The target was a DUF3509 domain-containing protein from Pseudomonas. Its binding site combined a helix near the N-terminus, adjoining strands and loops, and part of a later helix.

Target sequence: MSPERIAEILEQYLPFYECRISREADGQLTLHFDSRVTTRTHFTIPGVQPELITSEPAVRALSRALGNEFALVRAGQRRAPQVAAFGLHQGR

Starting antibody Fv: VH: EVKLVESGGGLVKPGGSLKLSCAASGFTFSKYIMSWVRQTPEKRLEWVVSINGVDIFQYLDSVKGRFTVSRDNARNILYLQMTSLRSEDTAMYFCAREPLRSTGGGYGMDVWGAGTSVTVSS VL: DVLMTQTPLSLPVSLGDQASISCRSSQTSLYENETLRLDWFLQKPGQSPKLLIYKISNRASGVPDRFSGSGSGTDFTLKISRVEAEDLGVYYCFQMSESSATFGGGTKLEIK

Backbone model:
């Protein structure tokens, strides 16, 4: 699945964010999210393993985990989103 | 040519039902947020509902449970099923599209239809 | 819900005047130093609304540069540097948050 397709799916399941994806030299992905509803909110999710997001259900699971973390950051309960710490699991 | 055409408005009695349609052309319909926005006789604009390409949707609180948005991506049609209609639902109903990405022209409800009129009256 | 209050309700002008329209939200962003997105629309008589300004200060495609938007916190302004006849109509601000989406009550720009 291309980074462009992954970004499109993430944006549909995270409708308040625009997503861009960059590939690092080691092959890991970095996800960049800009808020659609504020002027300066930006989240960066480094170190995403492409083999964990090879299907739309896996990308949807990632979007759910990110949505939960973004909500915690907005509520002041996190300094930054922590996807790797929660483990992105193939559940669907 | 990007185009949105609403239909299905009319006169209904309180408690009645009506289904609105919005036919879209000239863009990749499934990749846009689609919205219903209504304008009351007092000229107030009210956002009603938005739905994205994977059927995630959000509603104005006052229509929740009474209105159902859906979309048919194969036919490029947005729907609004309205039930338990009240006099305060009387309005011109517009559909609008919203791009997901900032590209050239930005984002926001950048294309609107001409609207379809709904009157809820005894 | 976020309440959007527009002032004035009616703004009579002469052609060529500068015009200034205000919009105030009842809420700010939950994040420190963040401003909620605000869009501006113009509705000319007998037409649907048209997007003028998105995300506070960005002009939509085809919008003349005499229109400018600004603001932060809860206070936002639309300015028209020289009003032309085609600018007459009703202006609405619009705010979307993760919890709500609301329009202001409108400001009618009209000839004195």
């Amino acid at each position: 699945m291309s980074p462009e397709r992954i970004a499109e799916i993430l944006e549909q399941y995270l409708p308040f964010y625009e997503c861009r994806i960059s590939r690092e030299a080691d092959g890991q992905l970095t996800l960049h999210f800009d808020s659609r509803v504020t002027t300066r909110t930006h989240f960066t999710i480094p170190g995403v393993q492409p083999e964990l997001i090879t299907s739309e259900p896996a990308v949807r699971a990632l979007s759910r985990a990110l949505g939960n973390e973004f909500a915690l950051v907005r509520a002041g309960q996190r300094r930054a989103p922590q996807v790797a710490a929660f483990g992105l699991h193939q559940g669907r | 040519e990007v185009k949105l055409v609403e239909s299905g408005g009319g006169l209904v009695k309180p408690g009645g039902s009506l289904k609105l349609s919005c036919a879209a052309s000239g863009f990749t319909f499934s990749k846009y947020i689609m919205s219903w926005v209504r304008q009351t006789p007092e000229k107030r604009l009210e956002w009603v509902v938005s739905i994205n390409g994977v059927d995630i949707f959000q509603y104005l609180d006052s229509v929740k449970g009474r209105f159902t948005v859906s979309r048919d991506n194969a036919r490029n049609i947005l729907y609004l099923q309205m039930t338990s209609l009240r006099s305060e639902d009387t309005a011109m109903y517009f559909c609008a599209r919203e791009p997901l990405r900032s590209t050239g022209g930005g984002y926001g409800m950048d294309v609107w239809g001409a609207g379809t009129s709904v009157t809820v009256s005894s | 819900d976020v309440l959007m209050t527009q002032t004035p309700l009616s703004l009579p002008v002469s052609l060529g005047d500068q015009a200034s329209i205000s919009c105030r939200s009842s809420q700010t962003s939950l994040y420190e130093n963040e401003t909620l997105r605000l869009d501006w629309f113009l509705q000319k008589p007998g037409q649907s609304p048209k997007l003028l300004i998105y995300k506070i200060s960005n002009r939509a495609s085809g919008v003349p540069d005499r229109f400018s938007g600004s603001g932060s916190g809860t206070d936002f302004t639309l300015k028209i540097s020289r009003v032309e006849a085609e600018d007459l109509g009703v202006y609405y601000c619009f705010q979307m948050s993760e919890s709500s989406a609301t329009f202001g009550g409108g400001t009618k720009l009209e000839i004195k």

All structures and binding outcomes here were predicted by computer, and none was measured. Numbering is sequential along each chain and follows no antibody scheme.

In the starting model, heavy-chain CDR-H1 and CDR-H2 met target Glu8, Gln12 and Tyr13, while CDR-H3 contacts included target Glu11 and Arg36. Light-chain CDR-L1 ran along the target loop from Arg36 to Thr41, and CDR-L3 reached target Phe16 and Arg74. Each candidate was compared with its parent, the best design up to that point.

Light-chain S29D was predicted to be harmless, with no real gain, so the parent stayed. This CDR-L1 serine had only grazed target Thr38, and the aspartate found no lasting partner. Hydrogen bonds from light-chain Tyr31 and Glu34 to the backbone of target Arg74 and Thr41 disappeared without evident cost.

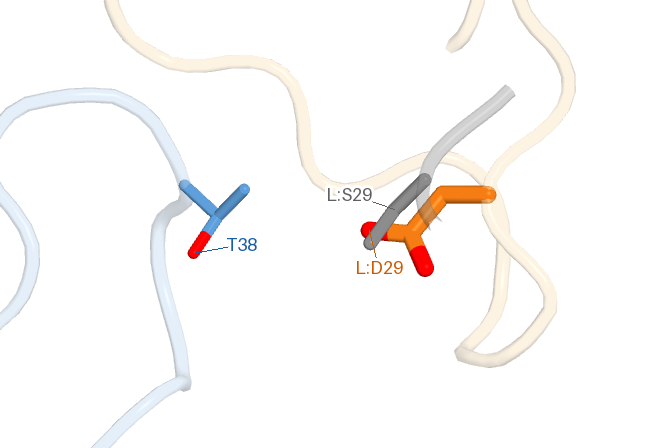
Light-chain S29D beside target Thr38, with the old side chain in gray, the new one in orange and the target in blue. Dashes in these pictures mark polar contacts in a single prediction; some don't hold up in repeat predictions, and the text doesn't count them.

Heavy-chain Y107W/light-chain S29Q also came out as harmless and was not kept. The CDR-H3 tyrosine had rested against target Arg36, and the larger tryptophan reached target Glu18 as well, while the glutamine made no stable contact. The extra packing brought no net benefit.

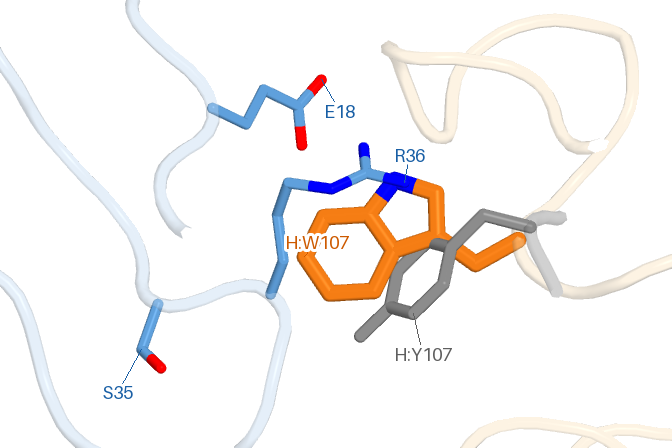
Heavy-chain Y107W with target Glu18, Ser35 and Arg36.

Heavy-chain V54N/light-chain N33L was predicted to be very harmful. In the parent, the CDR-H2 valine lay against target Gln12 and Tyr13, and the CDR-L1 asparagine used its backbone to hydrogen-bond with target Arg40. The candidate could not be placed reliably on the target. Making a hydrophobic contact polar may have hurt, but either mutation could have been responsible.

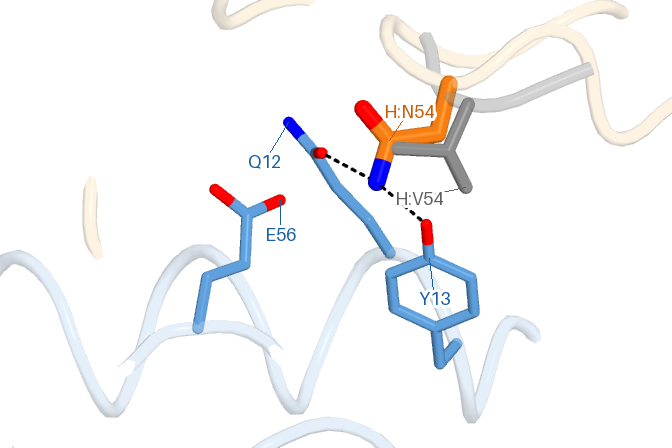
Heavy-chain V54N with target Gln12, Tyr13 and Glu56.

For heavy-chain Y107M/light-chain T35N, the predicted effect was harmful. Methionine still leaned on target Arg36, and the CDR-L1 asparagine kept the main-chain hydrogen bond to target Thr39 while adding packing there. These contacts did not explain the decline.

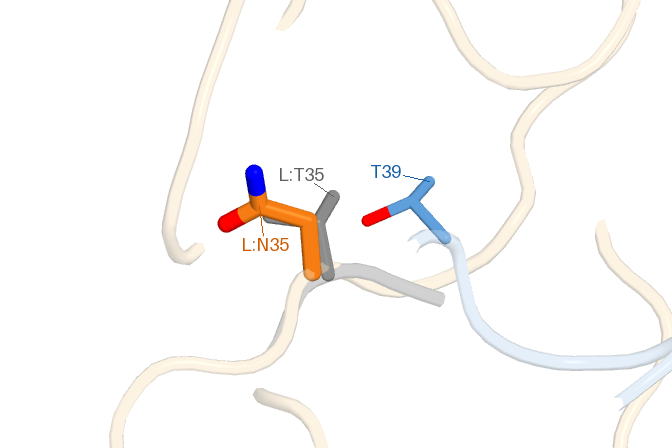
Light-chain T35N with target Thr39.

On its own, light-chain E98I was predicted to be very harmful. The CDR-L3 glutamate had lain against target Phe16 and formed a salt bridge with target Arg74, whereas the mutant gave no trustworthy binding arrangement. Isoleucine can pack against an aromatic ring but cannot pair with arginine, so the lost charge was a likely cause.

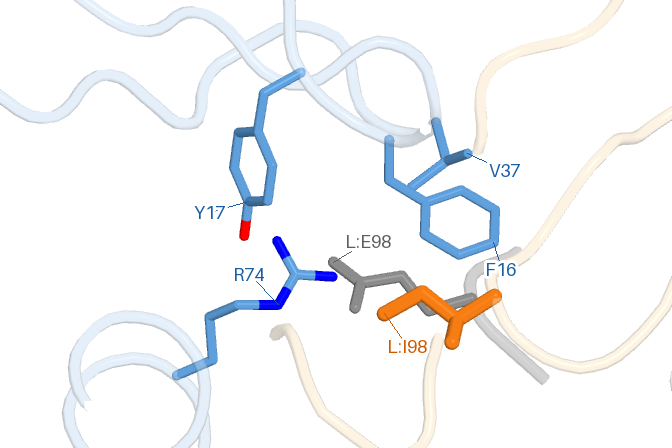
Light-chain E98I with target Phe16, Tyr17, Val37 and Arg74.

Heavy-chain V54R was harmful in the prediction. The modelled complex was too uncertain to assign new contacts. A long, charged arginine was probably a poor substitute for the compact valine against target Gln12 and Tyr13, consistent with the earlier candidate carrying asparagine there.

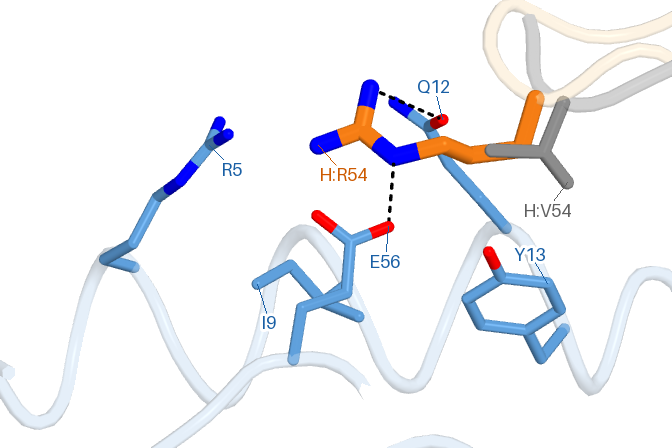
Heavy-chain V54R with target Arg5, Ile9, Gln12, Tyr13 and Glu56.

Light-chain T35N/S97F was predicted to be harmless, leaving the parent in place. The asparagine preserved the backbone bond to target Thr39, and the CDR-L3 phenylalanine, like the serine, only skimmed target Phe16 and Val37. At target Arg36, packing from heavy-chain Leu100 appeared and the salt bridge from heavy-chain Glu98 vanished. T35N was therefore tolerable in at least this pairing.

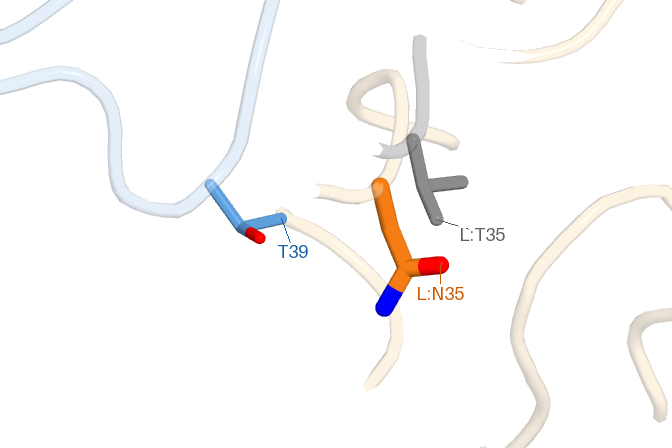
Light-chain T35N next to target Thr39.

Light-chain L36P/R37H was predicted to be helpful and became the parent. The original CDR-L1 arginine had hydrogen-bonded to the backbone of target Arg36, but also put two positive charges close together. Histidine kept the main-chain pairing with target Val37, bonded to the backbone of target Thr38 and packed along the loop from Arg36 to Thr39. The proline, like the leucine, made only glancing contact.

Elsewhere, heavy-chain Pro99 and Leu100 lost their backbone bonds to target Arg36. A smaller, mostly neutral ring plausibly relieved repulsion and fitted the loop better, although the proline may have contributed by stiffening CDR-L1. Neither mutation was tested alone.

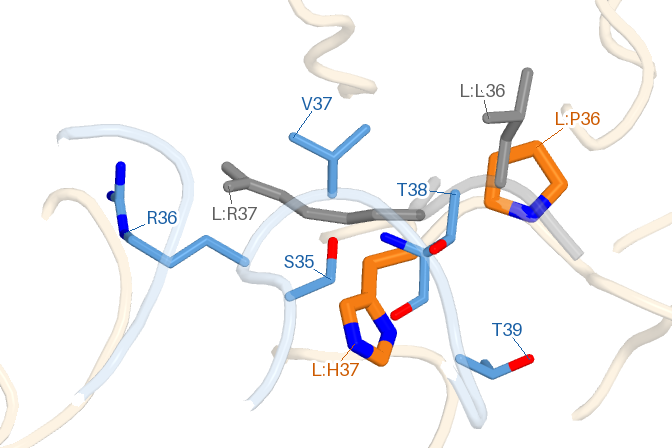
Light-chain L36P/R37H with target Ser35, Arg36, Val37, Thr38 and Thr39.

The next candidate, heavy-chain L100R/light-chain M96L, was predicted to be harmful. The CDR-H3 leucine had covered target Glu11 and Gln12. Arginine gained bonds to the backbone of target Glu11 and Tyr17, but gave up Gln12 and brought its charge near target Arg36. The new CDR-L3 leucine settled against target Val37, while light-chain Lys55 lost a salt bridge to target Glu18. Repulsion and the missing bridge may have outweighed the gains.

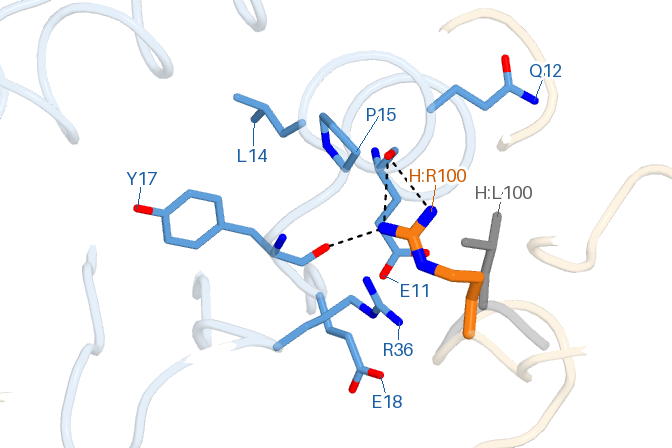
Heavy-chain L100R with target residues including Glu11, Gln12, Tyr17 and Arg36.

Heavy-chain Q58D had a harmful predicted effect. The CDR-H2 glutamine had brushed target Phe16, and the shorter aspartate held no contact. So small a loss explained little, though a carboxylate may have been unwelcome near that hydrophobic ring.

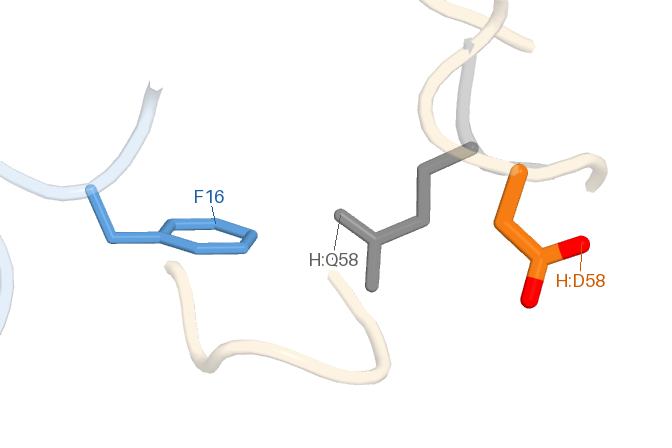
Heavy-chain Q58D with target Phe16.

Heavy-chain S30I was predicted to be helpful and was carried forward. The CDR-H1 serine had scarcely reached target Gln12, whereas the isoleucine hydrogen-bonded to it through its own backbone. The branched side chain presumably acted indirectly, by positioning the loop.

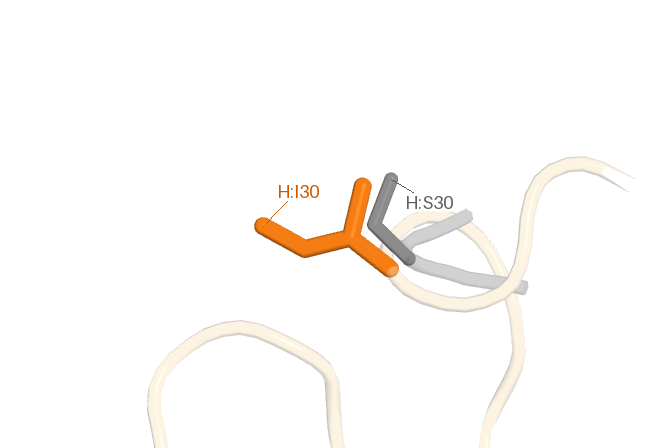
Heavy-chain S30I, with no target residue near enough to draw.

Against this new parent, heavy-chain I30V/E98S was predicted to be harmful. Valine retained the backbone bond to target Gln12, but the CDR-H3 serine could not replace the glutamate's salt bridge to target Arg36. Heavy-chain Ser102 also lost its packing against target Ala7 and Glu8. The missing acid was a reasonable suspect, though the mutations were not separated and an earlier candidate had lost that bridge harmlessly.

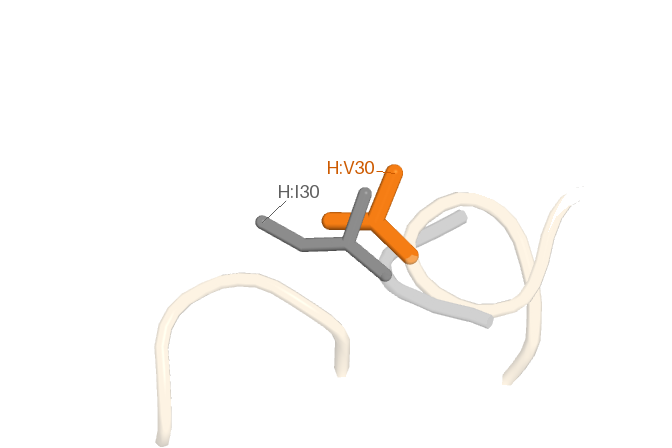
Heavy-chain I30V, with no target residue within drawing range.

Heavy-chain Y107G appeared harmless in the prediction and was not adopted. By now the tyrosine made only marginal contact with target Glu18, and glycine made none, which suggested that the ring contributed little. The salt bridge between heavy-chain Lys31 and target Glu8 also went without apparent penalty.

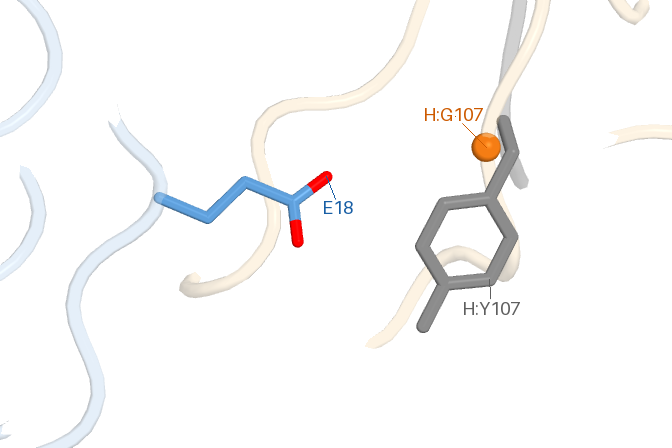
Heavy-chain Y107G with target Glu18.

Heavy-chain G53T was predicted to be very harmful. The CDR-H2 glycine had formed a backbone hydrogen bond with target Gln12. Threonine hardly met that residue, and the bond to it from heavy-chain Ile30 was lost too. Glycine allows close approach and unusual backbone angles, either of which a branched side chain could have prevented.

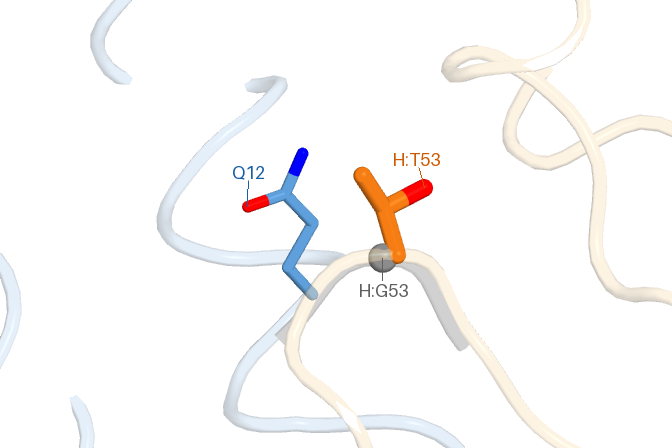
Heavy-chain G53T with target Gln12.

Light-chain A101S was helpful in the prediction, making this candidate the parent. Neither residue at this CDR-L3 position held a target contact. However, light-chain Ser29 now packed against target Thr38, and light-chain Glu34 gained packing with target Arg40 and a bond to the backbone of target Thr41. Light-chain Tyr31 lost its bond to the backbone of target Arg74. The benefit seemed indirect, by a route the contacts did not reveal.

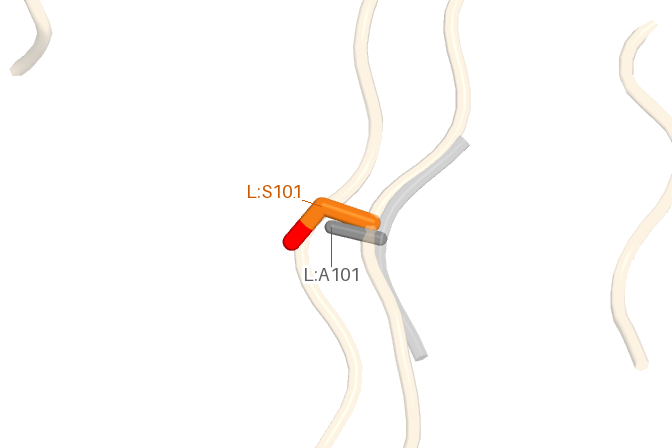
Light-chain A101S, with no target residue close enough to show.

Heavy-chain I30S/light-chain Y31P was predicted to be harmless, and the parent was retained. Restoring serine removed the backbone bond to target Gln12, and proline gave up the tyrosine's packing against target Arg74. Given the earlier gain from S30I, the contacts did not explain this tolerance. The proline may have compensated, or the isoleucine may have mattered less in this parent.

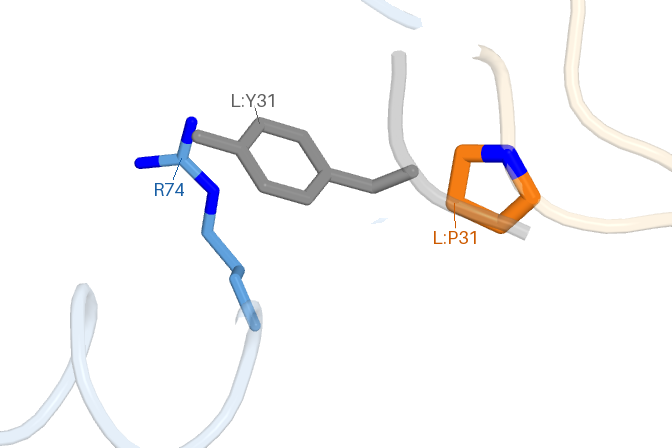
Light-chain Y31P with target Arg74.

The best design combined heavy-chain S30I with light-chain L36P/R37H/A101S. It was predicted to bind far better than the starting antibody, with a confidently modelled interface.

Final sequence: VH: EVKLVESGGGLVKPGGSLKLSCAASGFTFIKYIMSWVRQTPEKRLEWVVSINGVDIFQYLDSVKGRFTVSRDNARNILYLQMTSLRSEDTAMYFCAREPLRSTGGGYGMDVWGAGTSVTVSS VL: DVLMTQTPLSLPVSLGDQASISCRSSQTSLYENETPHLDWFLQKPGQSPKLLIYKISNRASGVPDRFSGSGSGTDFTLKISRVEAEDLGVYYCFQMSESSSTFGGGTKLEIK

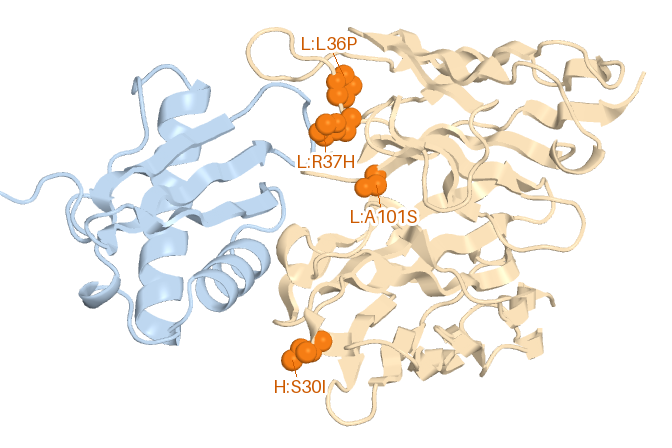
The whole final complex, with the target in pale blue, the binder in pale orange and side chains that differ from the start as orange spheres.

Overall, the predictions favored a close fit around target Gln12 and Tyr13. That meant glycine at heavy-chain position 53, a compact hydrophobic residue such as valine at 54 and, less certainly, isoleucine at 30. Along the target loop from Arg36 to Thr41, they favored backbone pairing from light-chain Thr35 and His37, with Pro36 between them and hydrogen bonds from light-chain Glu34. Light-chain Ser101 seemed to help from outside the interface.

The predictions also favored keeping an acid opposite target Arg74 (light-chain Glu98) and, on weaker evidence, opposite target Arg36 (heavy-chain Glu98). Larger aromatic residues at heavy-chain 107 or light-chain 97 brought no gain in the pairings tried. The things to avoid appeared to be positive charge near target Arg36, bulk at heavy-chain 53, polar or charged residues at heavy-chain 54, and aspartate at heavy-chain 58 beside target Phe16.